# A nanobody against a bacterial DUF5615 domain

An arginine stands on a helix of this bacterial DUF5615 domain-containing protein, with an aspartate next to it and a patch of leucines and isoleucines just beyond. The starting nanobody lay across that surface. All structures and binding effects here are model predictions, and experiments might show something different.

Target sequence: MKIYADENIERSIVEGLRRRRIEVISARELGYHGKSDEFHIKKASELKAVILTHDVDFIKMAQEAKANHCGIIFSHPKNVTIGQCIRDVELIVSILTDEDMQNHIEFL

Starting nanobody: EVQLVESGGGLVQAGGSLRLSCAASGSISDESRYGWYRQAPGKQRVVVASILARGHALYSNSVKGRFTISRDNAKNTVYLQMNSLKPEDTAVYYCWLSDEDGEDYWGQGTQVTVSS

In silico complex, binder last:
């Protein structure tokens, strides 16, 4: 399972997931700042990656537009710490398959 | 430093139910993660259920809707309620704890056998 971290995901989360041998594609590292949510969903789908985001607008767009996606993991920074987010994403990657994540939204 | 003791396994007919218990003792942090793994004959040990940081339960697709993981924080005990059991659920079930430092602890395993 590949993770596509949007530009708002902390560098420490990206690095922490990589230390746990999870493949993470960082929108920030690719220079995709200022891109639309539609751009990111399309890019993640092309990469067959699950989106990791703090942005509720991804959830609204996926639900309202019924756009196909390879999965979304939503984390609100007030609800989980950086360490909790890393450990919960690791559990999701170990428990759920790419097929389980298709058009699925996991709320942390 | 952490010990896990499983109970509740046994032989049951298909369609039946079992409840596994795992009592944890020792130095247990509030940030510990709990889960259940299983290992079928000739297969790798795989996760079937875990509880995320905010108490949200996560299940493998093979057990979703049939199994329920829960935790009693006062007793440091985690449970796996297994309903609508199938012969394919036959395995040794392991309680798992991961502490704040990422160190893993395992129970001894309890055998679950589902006959047709």
């Amino acid at each position: 399972m590949k993770i596509y971290a949007d530009e708002n995901i902390e560098r420490s989360i990206v690095e922490g997931l990589r230390r746990r041998r999870i493949e993470v594609i960082s929108a920030r590292e690719l220079g995709y700042h200022g891109k639309s949510d539609e751009f990111h969903i399309k890019k993640a789908s092309e990469l067959k990656a699950v989106i990791l985001t703090h942005d509720v607008d991804f959830i609204k767009m996926a639900q309202e537009a019924k756009a196909n996606h390879c999965g979304i993991i939503f984390s609100h920074p007030k609800n989980v710490t950086i360490g909790q987010c890393i450990r919960d994403v690791e559990l999701i990657v170990s428990i759920l398959t790419d097929e389980d994540m298709q058009n699925h939204i996991e709320f942390l | 430093e952490v010990q896990l003791v499983e109970s509740g396994g046994g032989l049951v007919q298909a369609g039946g139910s079992l409840r596994l218990s795992c009592a944890a003792s020792g130095s247990i942090s509030d940030e510990s993660r709990y889960g259940w793994y299983r290992q079928a004959p000739g297969k790798q040990r795989v996760v079937v259920a875990s509880i995320l940081a905010r108490g949200h339960a996560l299940y493998s697709n093979s057990v979703k809707g049939r199994f329920t993981i829960s935790r009693d924080n006062a007793k440091n005990t985690v449970y796996l309620q297994m309903n609508s059991l199938k012969p394919e659920d036959t395995a040794v079930y392991y309680c798992w704890l991961s502490d704040e430092d990422g160190e893993d602890y395992w129970g001894q395993g309890t055998q679950v056998t589902v006959s047709s």

Numbering runs sequentially along each chain, without an antibody scheme. Substitutions always refer to the binder, and each variant was compared with the working design, the best up to that point.

## CDR2 and the central helix

L52G/L58R gave a large predicted loss, with no reliable pose. Binder L52 had rested against target D88 and L91, and binder L58 against target I92, I95 and L96. Removing one side chain and charging the other probably stripped this largely nonpolar patch of its cover.

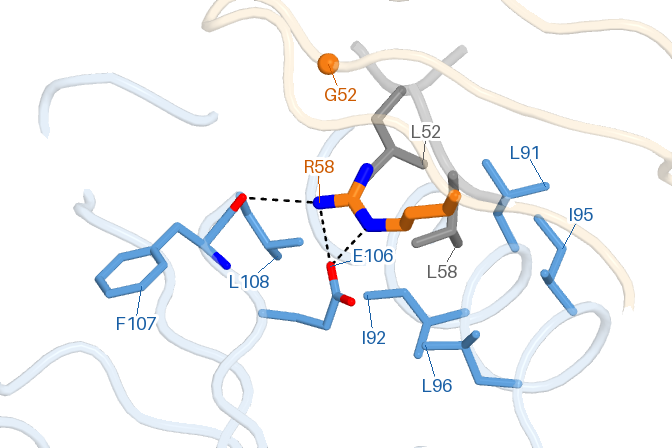
L52G/L58R near target L91, I92, I95 and L96, with old side chains gray, new ones orange and target residues blue. These views use one predicted model apiece and draw its polar contacts as dashes; only those that persist from model to model count as bonds in the text.

Y59W/S98Y ranked lower. Binder position 59 only grazed the target with either ring. Binder Y98 lay against target R87 and hydrogen-bonded to D88, replacing the serine's backbone bond to R87. Nearby, binder E31 lost its bond to R87 and R33 left target L91, so the new contacts may have come at the expense of existing ones.

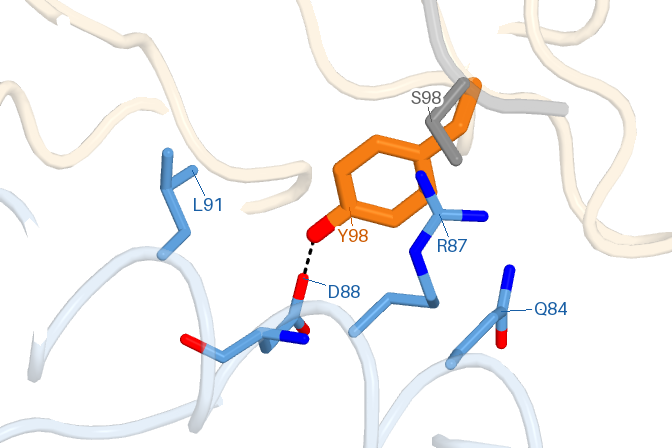
S98Y by target R87 and D88, with the old binder laid onto the new pose.

Predicted affinity fell sharply with R54G/D99N, and the model could not place the binder with confidence. Binder R54 had reached target N79 and V80 and hydrogen-bonded to the L108 backbone, none of which a glycine could readily do. Binder D99 had made a backbone bond to target R87. Either change could have contributed.

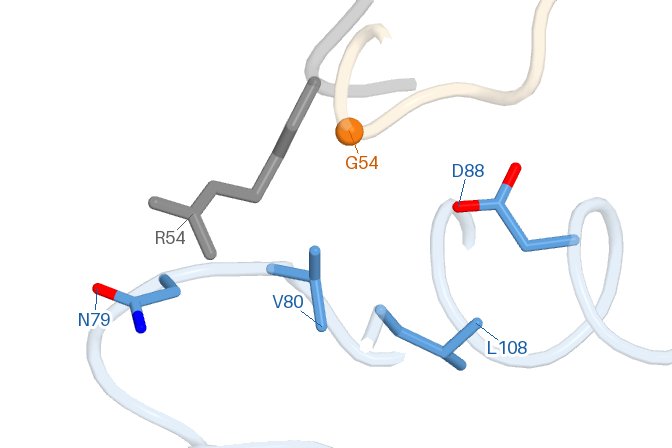
R54G near target N79, V80 and L108, with the variant laid onto the earlier pose.

H56N/L58F also ranked far worse and yielded no dependable pose. The shorter asparagine may have missed target E106, which binder H56 had hydrogen-bonded, while phenylalanine may have been too bulky beside target I92 and I95.

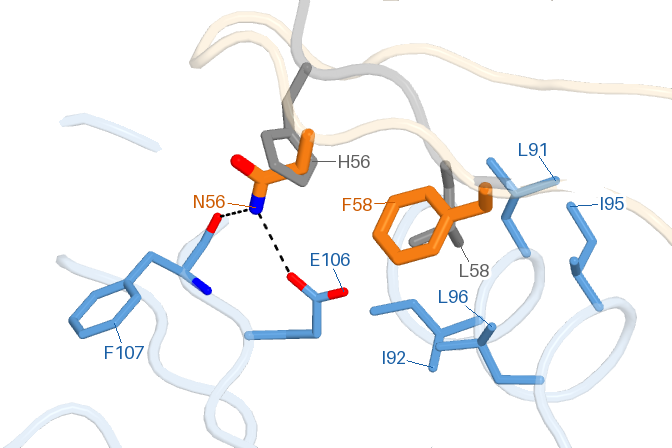
H56N/L58F near target I92, I95, L96 and E106.

## CDR1 and the target's C-terminal end

E31K/R54N left the ranking about the same and was not kept. The pose shifted: binder K31 gave up the glutamate's backbone bond to target R87, and N54 bonded to the target F107 backbone in place of the arginine's contacts. A new salt bridge from binder K64 to target D100 may have helped offset the losses.

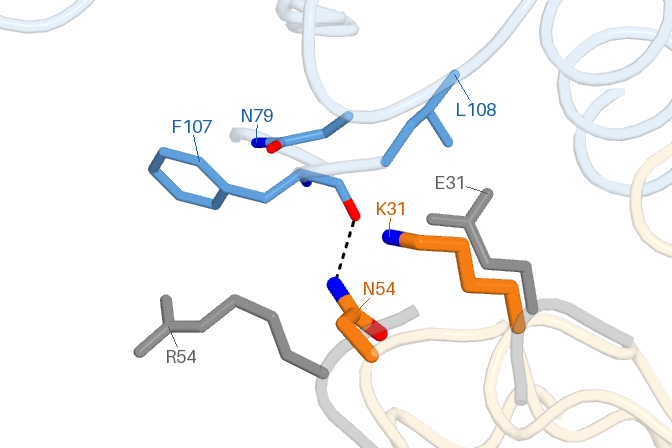
E31K/R54N near target N79, F107 and L108, with the old binder laid onto the new pose.

R33Q/H56R brought a predicted gain and became the working design. Binder R33 had formed a salt bridge with target D88 but sat close to the like charge of R87, whereas neutral Q33 hydrogen-bonded to both. Binder R56 turned the histidine's hydrogen bond with target E106 into a salt bridge. Both changes plausibly improved the charge match, though neither was tested alone.

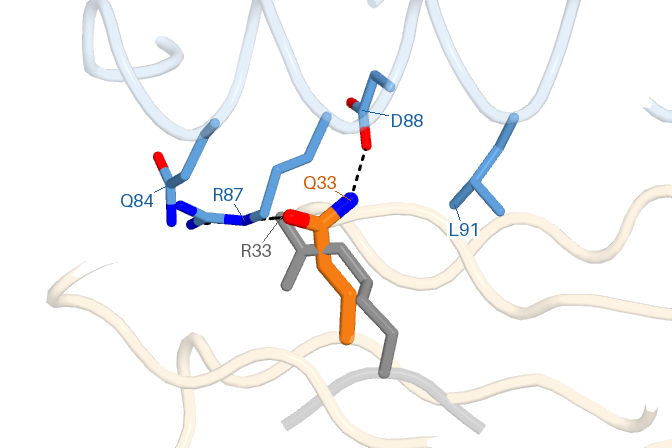
R33Q beside target Q84, R87, D88 and L91.

R54I/R56H ranked far lower. Binder I54 still touched target N79 and L108, but its side chain could not donate the hydrogen bond to the L108 backbone. Restoring binder H56 also gave up the salt bridge with target E106, so polar anchoring appeared weaker at both positions.

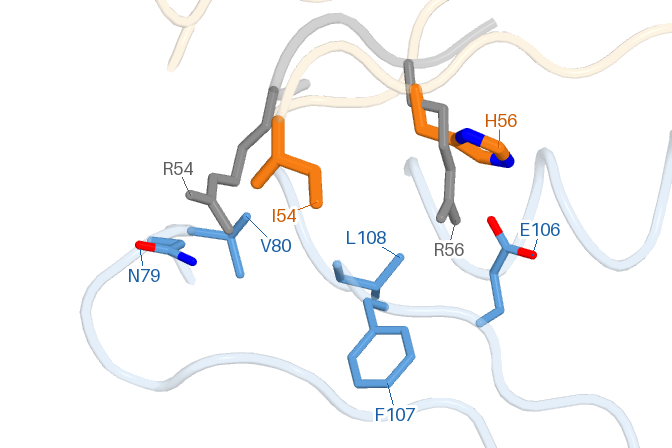
R54I/R56H near target N79, V80, E106 and L108.

## The leucine and isoleucine patch

S50I/E100A was predicted to be very damaging, leaving the pose uncertain. Binder S50 had sat against target L91, while E100 had only brushed target R87. Crowding by the branched isoleucine seemed the likelier cause, even though it faced a nonpolar partner.

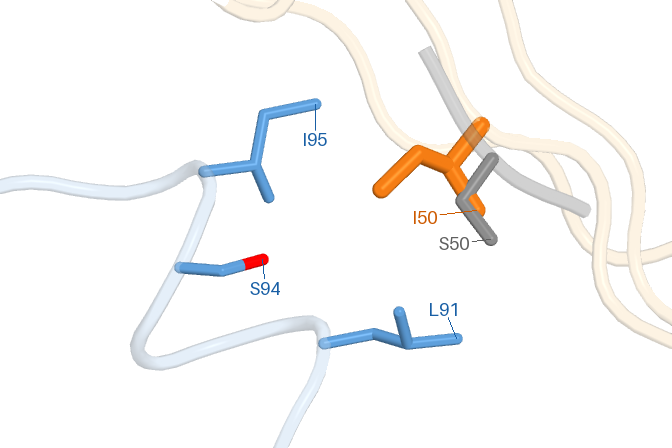
S50I near target L91, S94 and I95.

With S50N/L58P, predicted affinity again dropped steeply and no credible pose emerged. Asparagine put a larger polar group at binder position 50, facing target L91. Proline removed the leucine covering target I92 and I95 and may have distorted the binder's backbone.

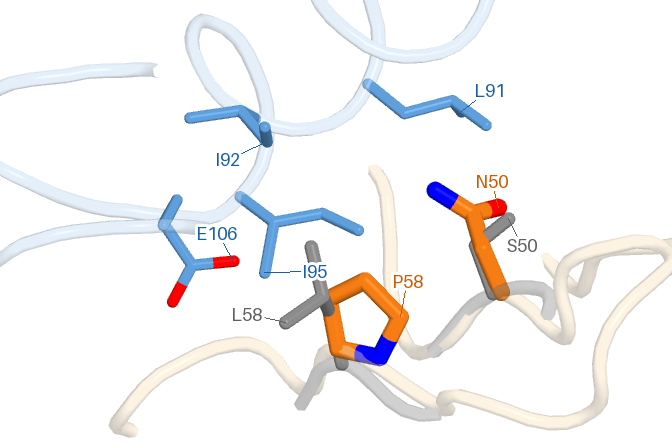
S50N/L58P near target L91, I92 and I95, with the variant laid onto the earlier pose.

L58F/D99E produced another large predicted loss without a trustworthy pose. Binder F58 had now featured in heavy losses with different partners, consistent with an aromatic ring fitting poorly against target I92 and I95. An effect of lengthening binder D99, whose backbone bonded to target R87, could not be excluded.

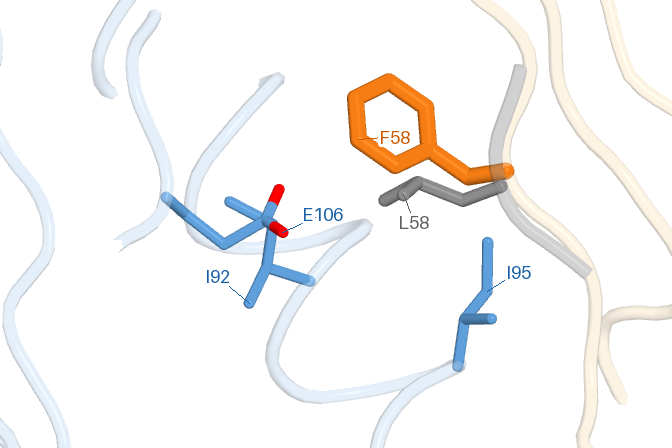
L58F near target I92 and I95, with the variant laid onto the earlier pose.

## Around target Q84, R87 and D88

Q33D/D99Q ranked worse. Binder D33 gained a salt bridge with target R87 but sat near the like charge of D88, mirroring the original arginine's conflict. Binder Q99 lost the backbone bond to R87, and A53 lost its own to D88. The adjacent opposite charges seemed to suit a neutral partner at binder position 33.

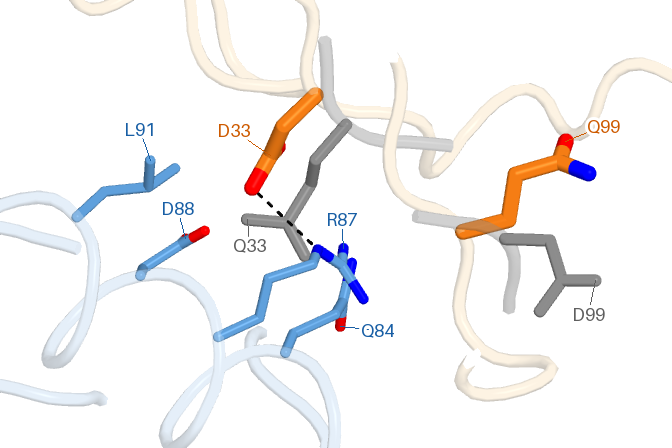
Q33D/D99Q beside target Q84, R87, D88 and L91.

Predicted affinity rose with E31K/G102L, which was carried forward. Binder K31 made a backbone hydrogen bond to target Q84, which the glutamate had scarcely reached. Binder L102 settled against target G83 and R87, where glycine had offered almost nothing, and binder W96 and S98 also closed onto R87. Fuller burial of this end of the helix may explain the gain, although Q33 lost its hydrogen bond to R87.

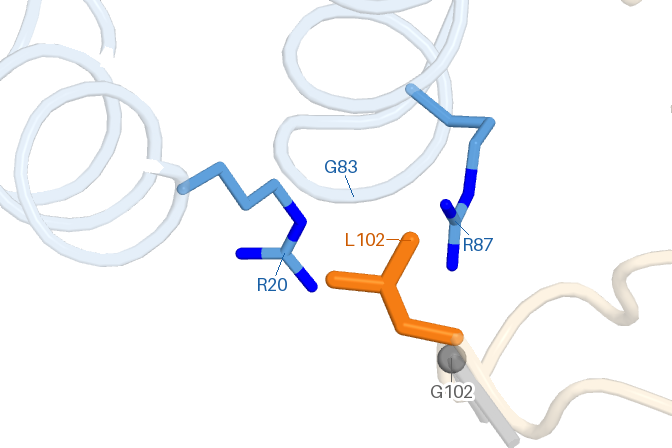
G102L near target R20, G83 and R87.

L52R/L58V ranked far worse. Binder R52 formed a salt bridge with target E106 and bonded to the F107 backbone, but abandoned the leucine's contacts with L91 and I92. The shorter binder V58 touched target I95 and L96 and also lost I92. The added polar bonds apparently could not replace that nonpolar cover.

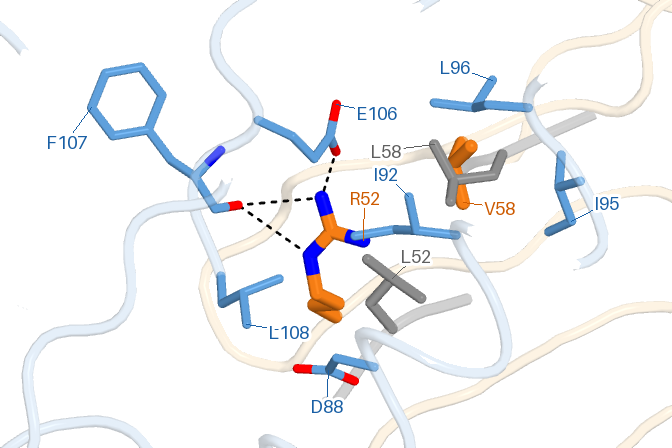
L52R/L58V near target D88, I92, I95 and E106.

## The rim and the CDR2 contact face

Y59V/E100I was predicted to be tolerated, with essentially no change in rank, and was not retained. Binder position 59 stayed marginal to the interface, and I100 gained a contact with target Q84 to no evident benefit.

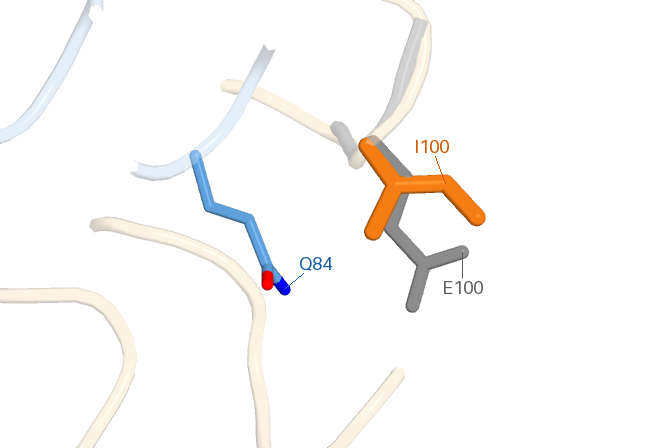
E100I beside target Q84.

A large predicted loss followed A53T/D104Y. Binder T53 kept the alanine's backbone bond to target D88, added a further hydrogen bond to it and reached V80. Binder Y104, however, lost the aspartate's salt bridge with target R87, and binder contacts at K31, V47 and W96 fell away. The missing charge pair was a plausible cause, as was displacement by the larger threonine.

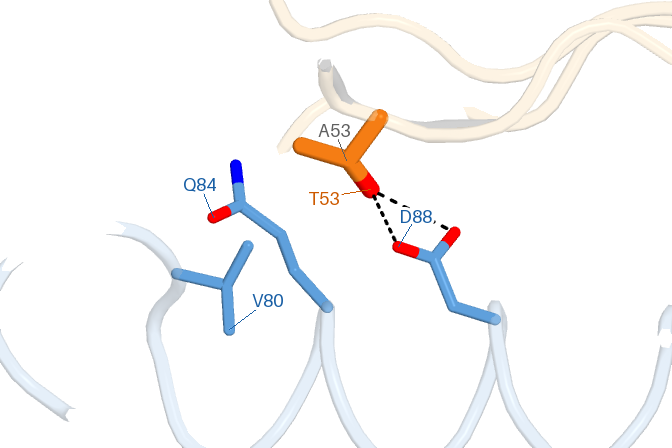
A53T near target V80, Q84 and D88.

R54T/R56W ranked far lower, and its pose could not be established. The binder's long arginines had reached the target L108 backbone and E106. Threonine probably fell short of the former, and tryptophan offered no charge to the latter.

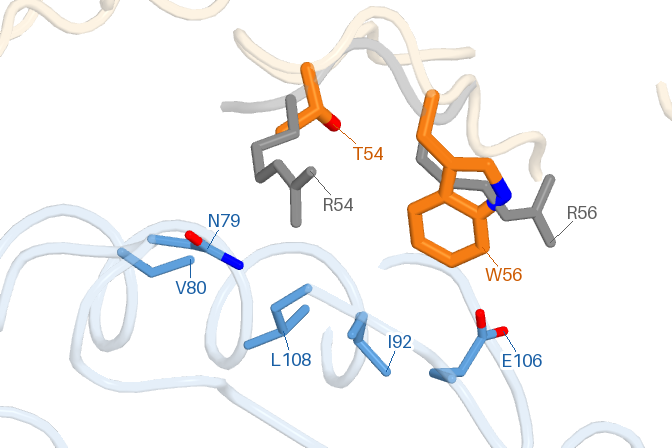
R54T/R56W near target N79, V80, E106 and L108.

S50A/E103N was predicted to be advantageous and was adopted. Binder A50 kept the contact with target L91, and position 103 had no lasting target contact before or after, so the contacts did not explain the gain. Shedding a hydroxyl beside a leucine might have helped, and a small side chain would fit with the losses seen for isoleucine and asparagine there.

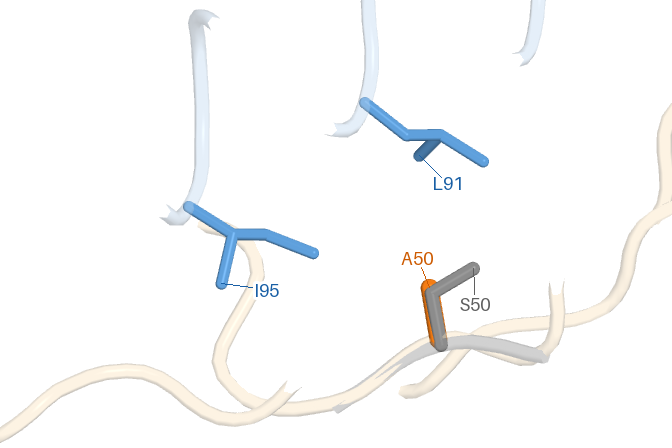
S50A near target L91 and I95.

## The whole interface

The best design carried E31K/R33Q/S50A/H56R/G102L/E103N. It ranked far above the starting nanobody, with a confidently predicted interface.

Final nanobody: EVQLVESGGGLVQAGGSLRLSCAASGSISDKSQYGWYRQAPGKQRVVVAAILARGRALYSNSVKGRFTISRDNAKNTVYLQMNSLKPEDTAVYYCWLSDEDLNDYWGQGTQVTVSS

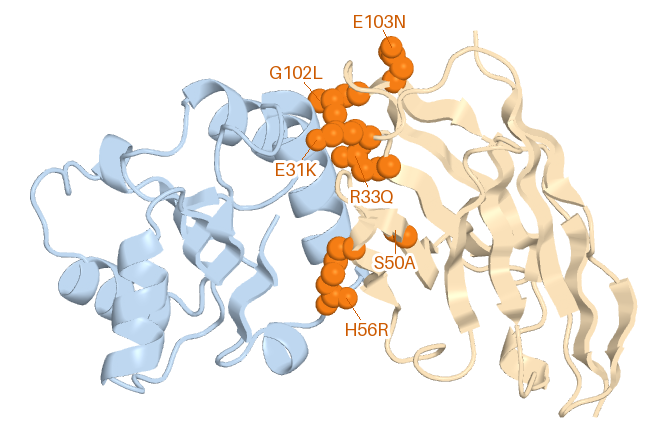
The final complex, with the target pale blue, the binder pale orange and side chains that differ from the start as orange spheres.

Substitutions were made in pairs, so the preferences at single positions remain inferences. The predictions favor snug nonpolar cover of target L91, I92 and I95: a small residue at binder position 50 and leucines at 52 and 58, supported by V47 and W96. At the target's C-terminal end, they favor binder R56 paired with E106 and a hydrogen-bond donor at 54 that reaches the backbone. Arginine served there, and asparagine was tolerated in a shifted pose.

Around target R87 and D88, the favored arrangement has a neutral polar residue at binder position 33, alanine at 53 and an acid at 104 to pair with R87. Binder L102 adds cover over target R20, G83 and I86, while K31 makes a backbone bond to Q84. The predictions argue against a charge at binder position 33, extra bulk at 50, loss of the positive charge at 56, and trading either CDR2 leucine for another shape or for new polar bonds.